Swapping residues in an antibody Fv against a Doudnabacteria DUF721 protein

The surface this antibody covered had two parts: a helix with exposed hydrophobic and aromatic side chains, and a neighbouring strand and loops rich in polar and basic residues. The target was a DUF721 domain-containing protein from Candidatus Doudnabacteria, possibly just one domain of it. All structures and outcomes here were computed by structure prediction, with nothing measured in an assay.

Target: MESLKNLLKQKKKGRGLNRPLQIYELFGVWNDRAKSYFGGKNIRCHPKFLRGKTLYVQVQGAALASELQLRHADLVKKINDHFGKKMVERIVFKL

Starting Fv: VH: QVQLVQSGAEVKKPGASVKVSCKVSGYTFDDYPIHWVRQAPGKGLEWMGGFIVGKDKAIYAQKFQGRVTMTEDTSTDTAYMELSSLRSEDTAVYYCATPDFTEEGIKGLDPWGQGTLVTVSS VL: QSVVTQPPSVSAAPGQKVTISCSGSSSNIGGFGVSWYQQLPGTAPKLLIYDDDERPSGIPDRFSGSKSGTSATLGITGLQTGDEADYYCGTVPYPGTPEVFGGGTKLTVL

Binder residues carry H: for the heavy chain or L: for the light chain, numbered sequentially along each chain. Residues without a prefix belong to the target.

At the start, heavy-chain loops and CDR-L3 surrounded Y24 on the helix, while H:E104 and L:D51 paired with R51 and K48 on the strand. Each variant was built on and compared with the baseline, the best design up to then.

1. With L:S26P and L:F32L, both in CDR-L1, predicted affinity was lower. The serine had hydrogen-bonded to R44, whereas proline, lacking a hydroxyl, only grazed N42 and R44. The phenylalanine had packed against N31, and leucine just brushed H46. Either loss could have been responsible.

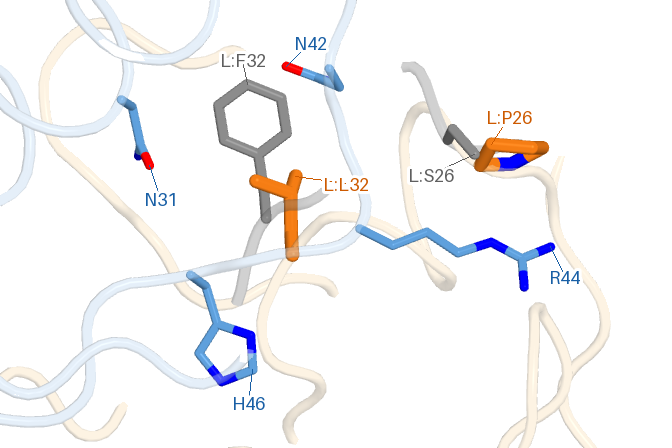
L:S26P and L:F32L near N31, N42, R44 and H46, with old side chains gray, new ones orange and target residues blue. The close-ups each come from a single predicted structure, whose polar contacts are dashed; only those that persist from model to model count as bonds in the text.

2. L:F32Y alone was predicted to destabilize the complex. Tyrosine kept the packing on N31 and added hydrogen bonds to N31, K35 and N42, so the contacts did not explain the result. More hydrogen bonds need not make a better interface.

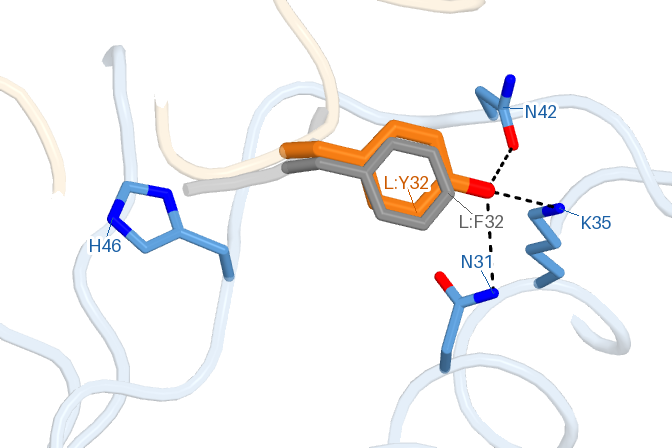
L:F32Y with N31, K35, N42 and H46.

3. H:F101V, in CDR-H3, left predicted affinity about the same. Phenylalanine had lain against L21 and Y24, and valine lay against P20 and Y24. A smaller hydrophobic group apparently served this part of the helix equally well. The baseline kept phenylalanine.

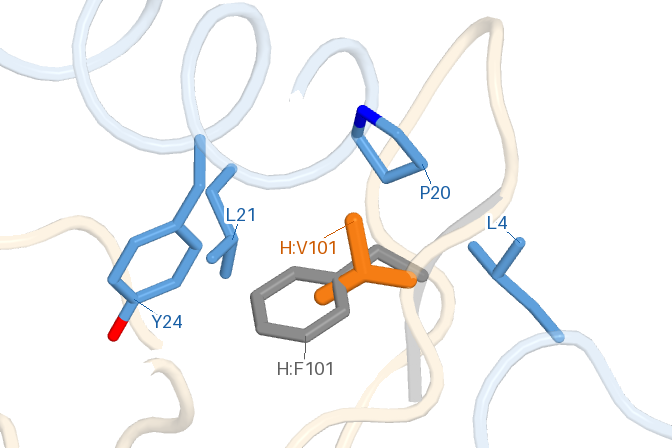
H:F101V with L4, P20, L21 and Y24.

4. H:D30E in CDR-H1 plus L:G33D in CDR-L1 was expected to reduce affinity sharply. The original residues had only skimmed K13 and H46, respectively, and the variant could not be placed reliably on the target. Aspartate may have crowded a spot suited to glycine, but neither swap was tested alone.

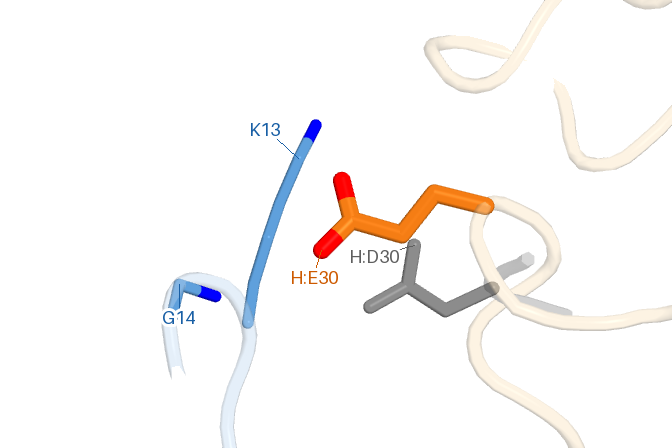
H:D30E near K13 and G14, with the variant laid onto the earlier pose.

5. H:Y32F made no real difference to predicted affinity. Neither ring at this CDR-H1 position touched the target consistently, so the hydroxyl probably had little to do at the interface. The swap was not kept.

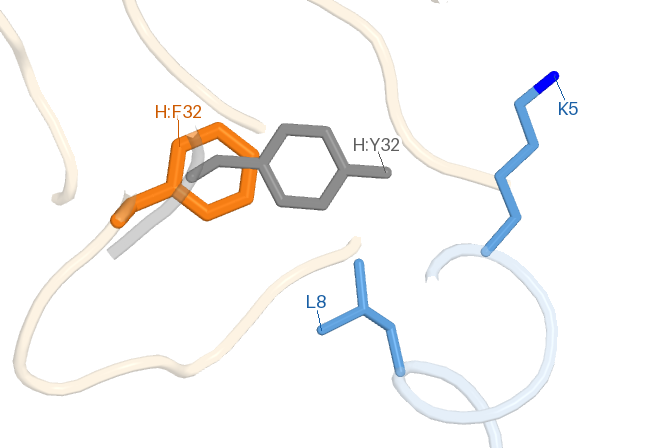
H:Y32F with K5 and L8.

6. L:P95S, in CDR-L3, was predicted to stabilize the complex and entered the baseline. Proline had packed on Y24 and G28, while serine kept only the Y24 contact. Elsewhere, the H:E103 backbone gained a hydrogen bond to R19, and L:Y94 lost its bond to the P47 backbone. Removing proline's rigid ring may have let the loops settle differently around the helix.

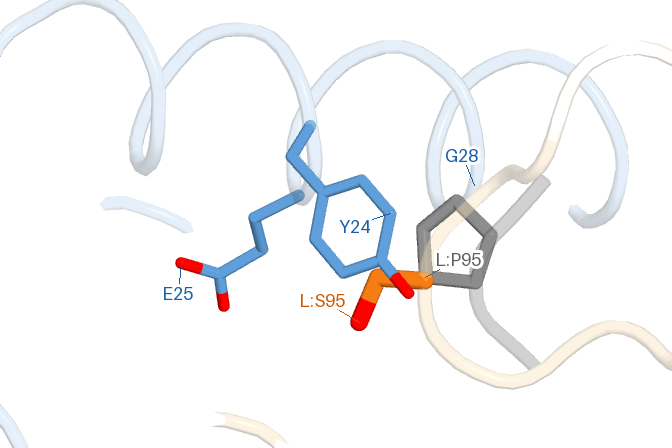
L:P95S with Y24, E25 and G28.

7. Predicted affinity was much lower with L:G30R. The backbone of this CDR-L1 glycine had hydrogen-bonded to Q60. Arginine traded that for a backbone bond with C45 and packing on R44, which brought like charges close together. Repulsion plausibly compounded the loss of the Q60 bond.

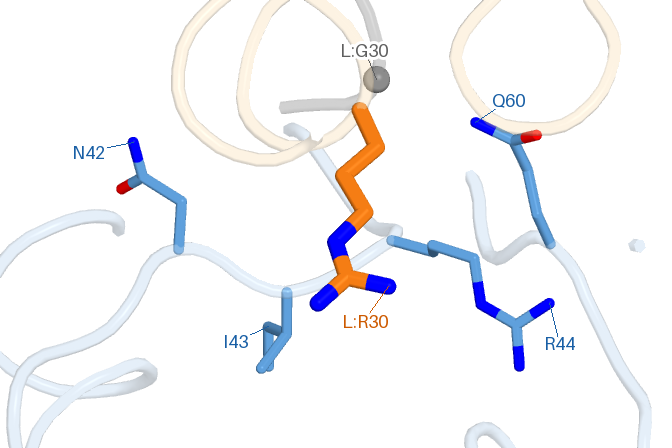
L:G30R with N42, I43, R44 and Q60.

8. L:G30P with L:F32D was predicted to destabilize the complex severely. Proline, which has no backbone NH, barely reached Q60, and aspartate grazed C45 and H46 where phenylalanine had grazed N31 and H46. The backbone bonds from H:E103 to R19 and from framework residue L:G69 to Q60 also disappeared, as did L:D51's packing on K48. The disturbance spread widely and could not be assigned to one swap.

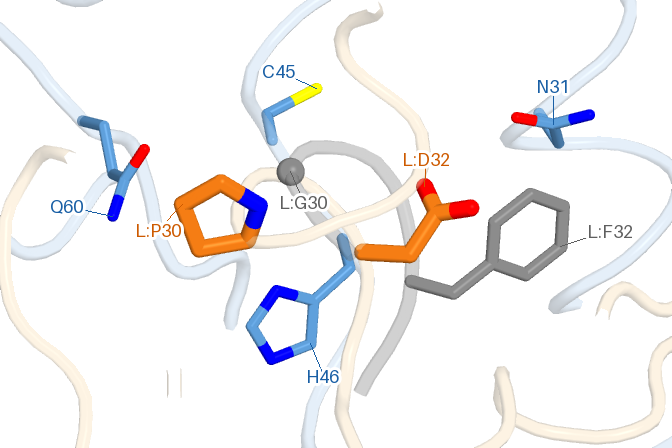
L:G30P and L:F32D with N31, C45, H46 and Q60.

9. L:G30M was expected to reduce affinity. Methionine packed on I43 and R44 and L:Y94 gained contact with G28, but the position's Q60 bond was gone and L:S27 left N42. Since an uncharged replacement also fared poorly, glycine's backbone fit probably mattered, with charge an extra penalty for arginine.

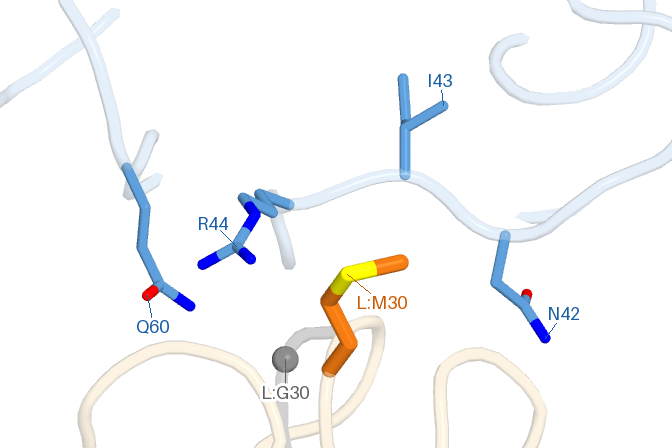
L:G30M with N42, I43, R44 and Q60.

10. Combining H:F101D with L:G31R in CDR-L1 made predicted affinity far lower. The phenylalanine had covered P20 and Y24, and the glycine had sat lightly against I43, C45 and H46. No dependable pose emerged for the variant. A carboxylate on a hydrophobic patch and a bulky cation beside a basic stretch were both plausible causes.

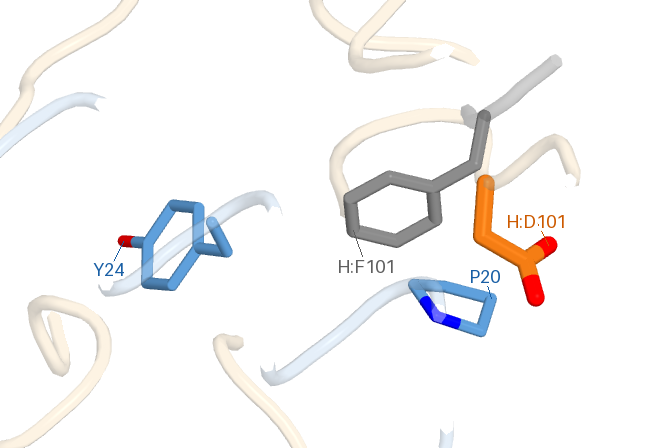
H:F101D near P20 and Y24, with the variant laid onto the earlier pose.

11. H:I52M in CDR-H2 and L:Y94F in CDR-L3 were together expected to reduce affinity greatly. Isoleucine had packed on Y24, but methionine found no lasting contact. Phenylalanine kept tyrosine's contacts with F27 and P47 and added G28. The pose shifted, bringing H:Y27 against K5 and L8, and H:F101 against L4. Those additions evidently did not compensate, though which swap moved the binder was unclear.

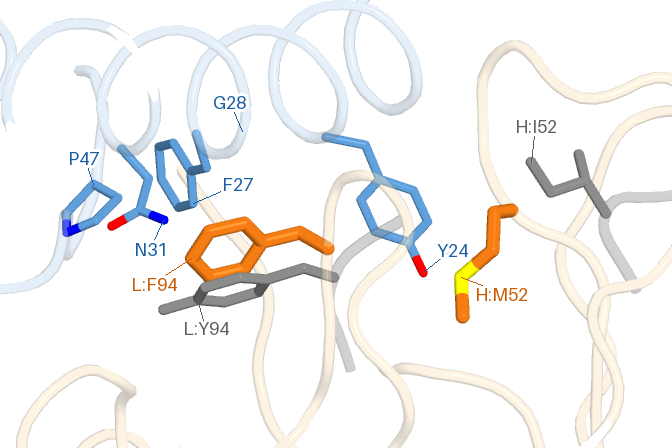
H:I52M and L:Y94F with Y24, F27, G28, N31 and P47, the old binder laid onto the new pose.

12. H:P33A in CDR-H1 with L:Y94N was predicted to destabilize the complex strongly. Proline had rested on L21 and Y24, which alanine no longer held. Asparagine only brushed Y24 and F27, giving up tyrosine's packing on F27 and P47, and L:S27 lost N42. Both swaps stripped nonpolar surface from around the helix, a likely reason for the drop.

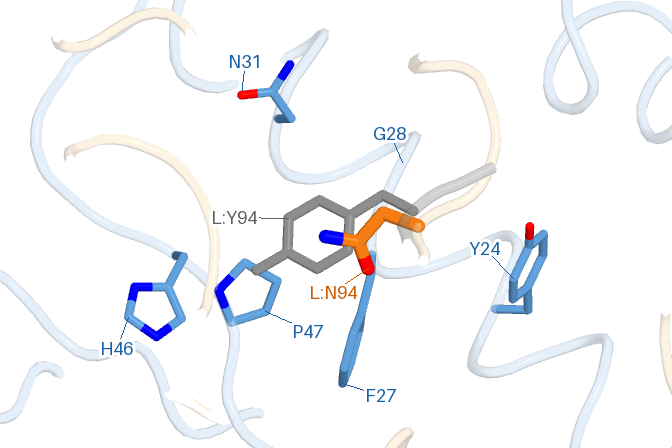
L:Y94N with Y24, F27, G28, N31, H46 and P47.

13. Predicted affinity was essentially unchanged by L:S26L. In this baseline the serine packed on N42. Leucine extended that to I43 and R44 while L:S27 lost N42, so the gain and loss may have cancelled. Serine stayed.

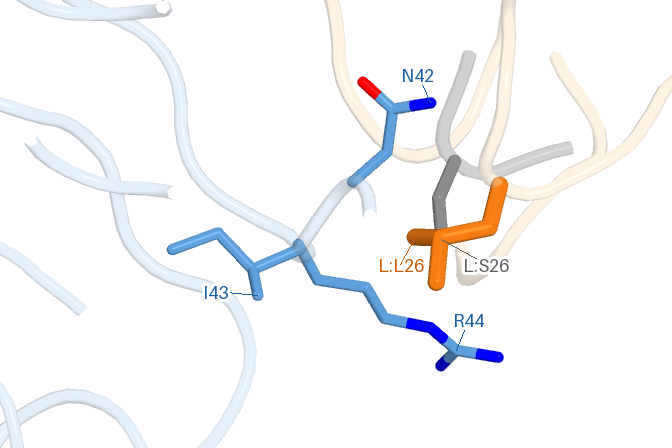
L:S26L with N42, I43 and R44.

14. L:D51W, in CDR-L2, gave lower predicted affinity. Aspartate had hydrogen-bonded to H46 and engaged K48 through a salt bridge, a backbone bond and packing. Tryptophan only packed on K48 and F49, although L:Y94 recovered its bond to the P47 backbone. Charge pairing appeared to be worth more here than a large ring.

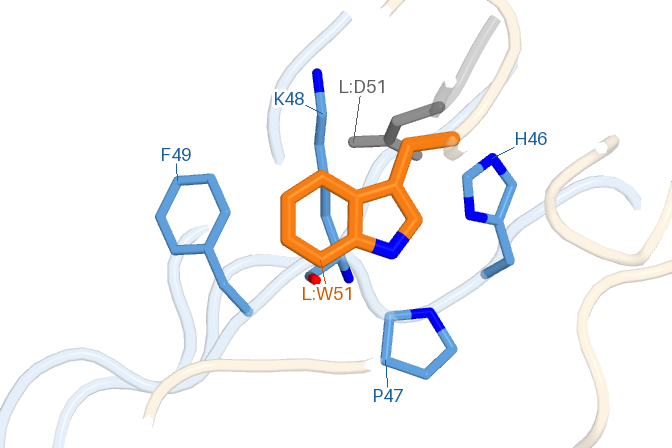
L:D51W with H46, P47, K48 and F49.

15. H:P99R, in CDR-H3, was expected to reduce affinity by a wide margin. Proline had touched Y24 only lightly, and arginine made no steady contact. L:Y94 gained G28, but H:E104 lost both its packing and its salt bridge with R51. The proline may have been shaping the loop that presented this glutamate.

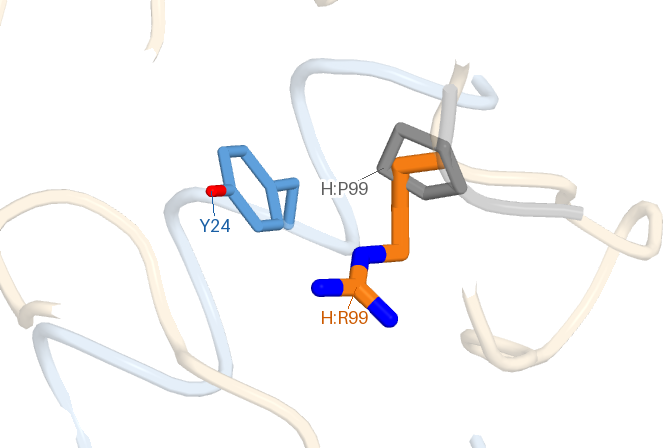
H:P99R with Y24.

16. H:G105S in CDR-H3 with L:F32R was expected to enhance affinity, and both swaps joined the baseline. Glycine had merely skirted I23, F27 and K48, whereas serine hydrogen-bonded to the K48 backbone and packed on F49. Arginine grazed H46, much as phenylalanine had grazed N31 and H46, and L:Y94 added packing on G28 and N31. The serine offered the more visible explanation, but no variant separated the two.

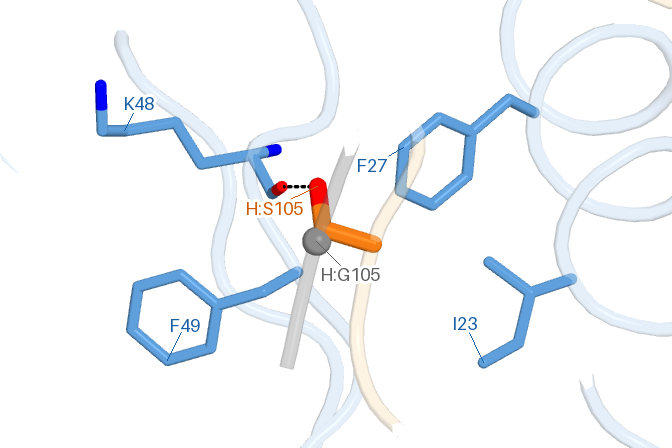
H:G105S with I23, F27, K48 and F49.

17. With H:K55Y, in CDR-H2, predicted affinity stayed roughly level. Lysine had made no consistent contact, while tyrosine packed on L7, K11 and L17 in a shifted pose. H:I52 gained L21 and Y24, and L:S95 bonded to E25, but H:F29 left L21, and H:V53 and H:P99 left Y24. This looked like an even exchange, and it was not carried forward.

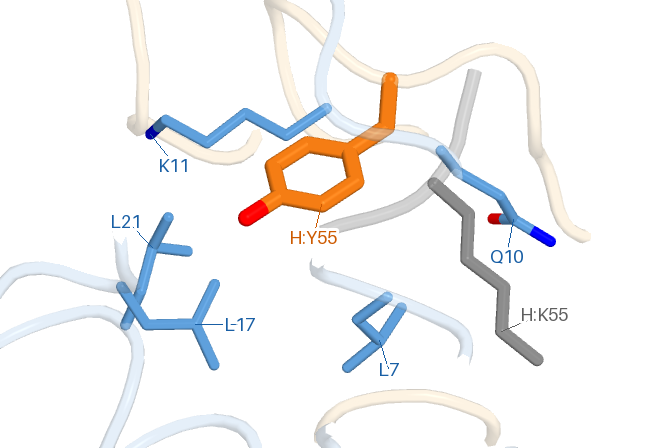
H:K55Y with L7, Q10, K11, L17 and L21, the old binder laid onto the new pose.

18. H:T28D in CDR-H1 plus L:Y94L left predicted affinity much lower. Threonine had barely met N18, and aspartate had no stable partner. Leucine kept F27 and G28 but lost tyrosine's reach to N31 and P47, while H:E103 gained packing on R19. The lost reach was a likely cause, although L:Y94 was never swapped alone.

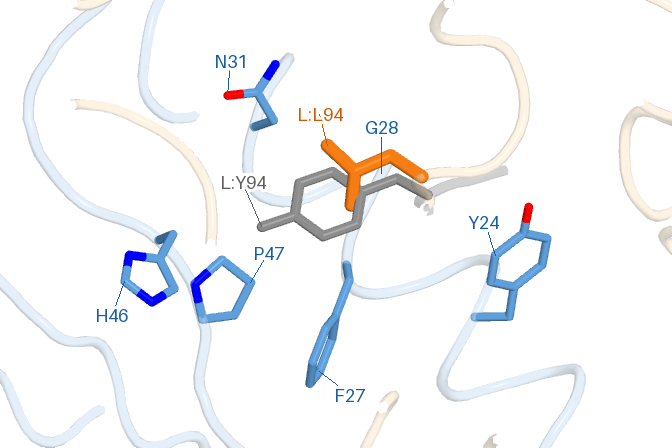
L:Y94L with Y24, F27, G28, N31, H46 and P47.

The best design overall was variant 16, carrying L:P95S, H:G105S and L:F32R. Its predicted affinity was much higher than the starting Fv's, and its interface was modelled with confidence.

Final Fv: VH: QVQLVQSGAEVKKPGASVKVSCKVSGYTFDDYPIHWVRQAPGKGLEWMGGFIVGKDKAIYAQKFQGRVTMTEDTSTDTAYMELSSLRSEDTAVYYCATPDFTEESIKGLDPWGQGTLVTVSS VL: QSVVTQPPSVSAAPGQKVTISCSGSSSNIGGRGVSWYQQLPGTAPKLLIYDDDERPSGIPDRFSGSKSGTSATLGITGLQTGDEADYYCGTVPYSGTPEVFGGGTKLTVL

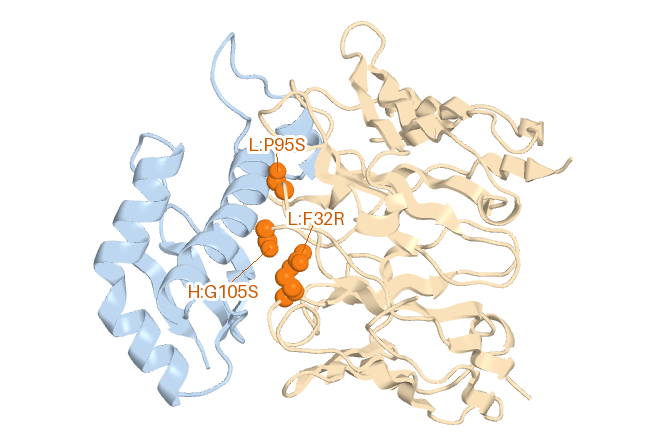
The final complex, with the target pale blue, the binder pale orange and side chains that differ from the start as orange spheres.

On the helix, the predictions favored nonpolar cover around P20, L21, Y24 and F27, supplied by H:F29, H:P33, H:V53, H:F101 and H:I106, with H:H35 hydrogen-bonding to Y24. Valine could stand in at H:101, and serine was preferred to proline at L:95. Tyrosine looked safest at L:94, spanning F27 and P47, though every replacement came with a second swap.

Along the strand and loops, they favored acidic side chains and backbone hydrogen bonds: L:D51 against H46 and K48, H:E104 against L50 and R51, and L:G30 and L:G69 against Q60. A small polar residue at H:105 reached the K48 backbone, with a predicted benefit seen only alongside L:F32R.

They argued against replacing L:G30, especially with a positive charge near R44, and against trading L:D51 for an aromatic ring, L:F32 for tyrosine or H:P99 for arginine. Added bulk at L:26 or H:55 made new contacts without raising predicted affinity.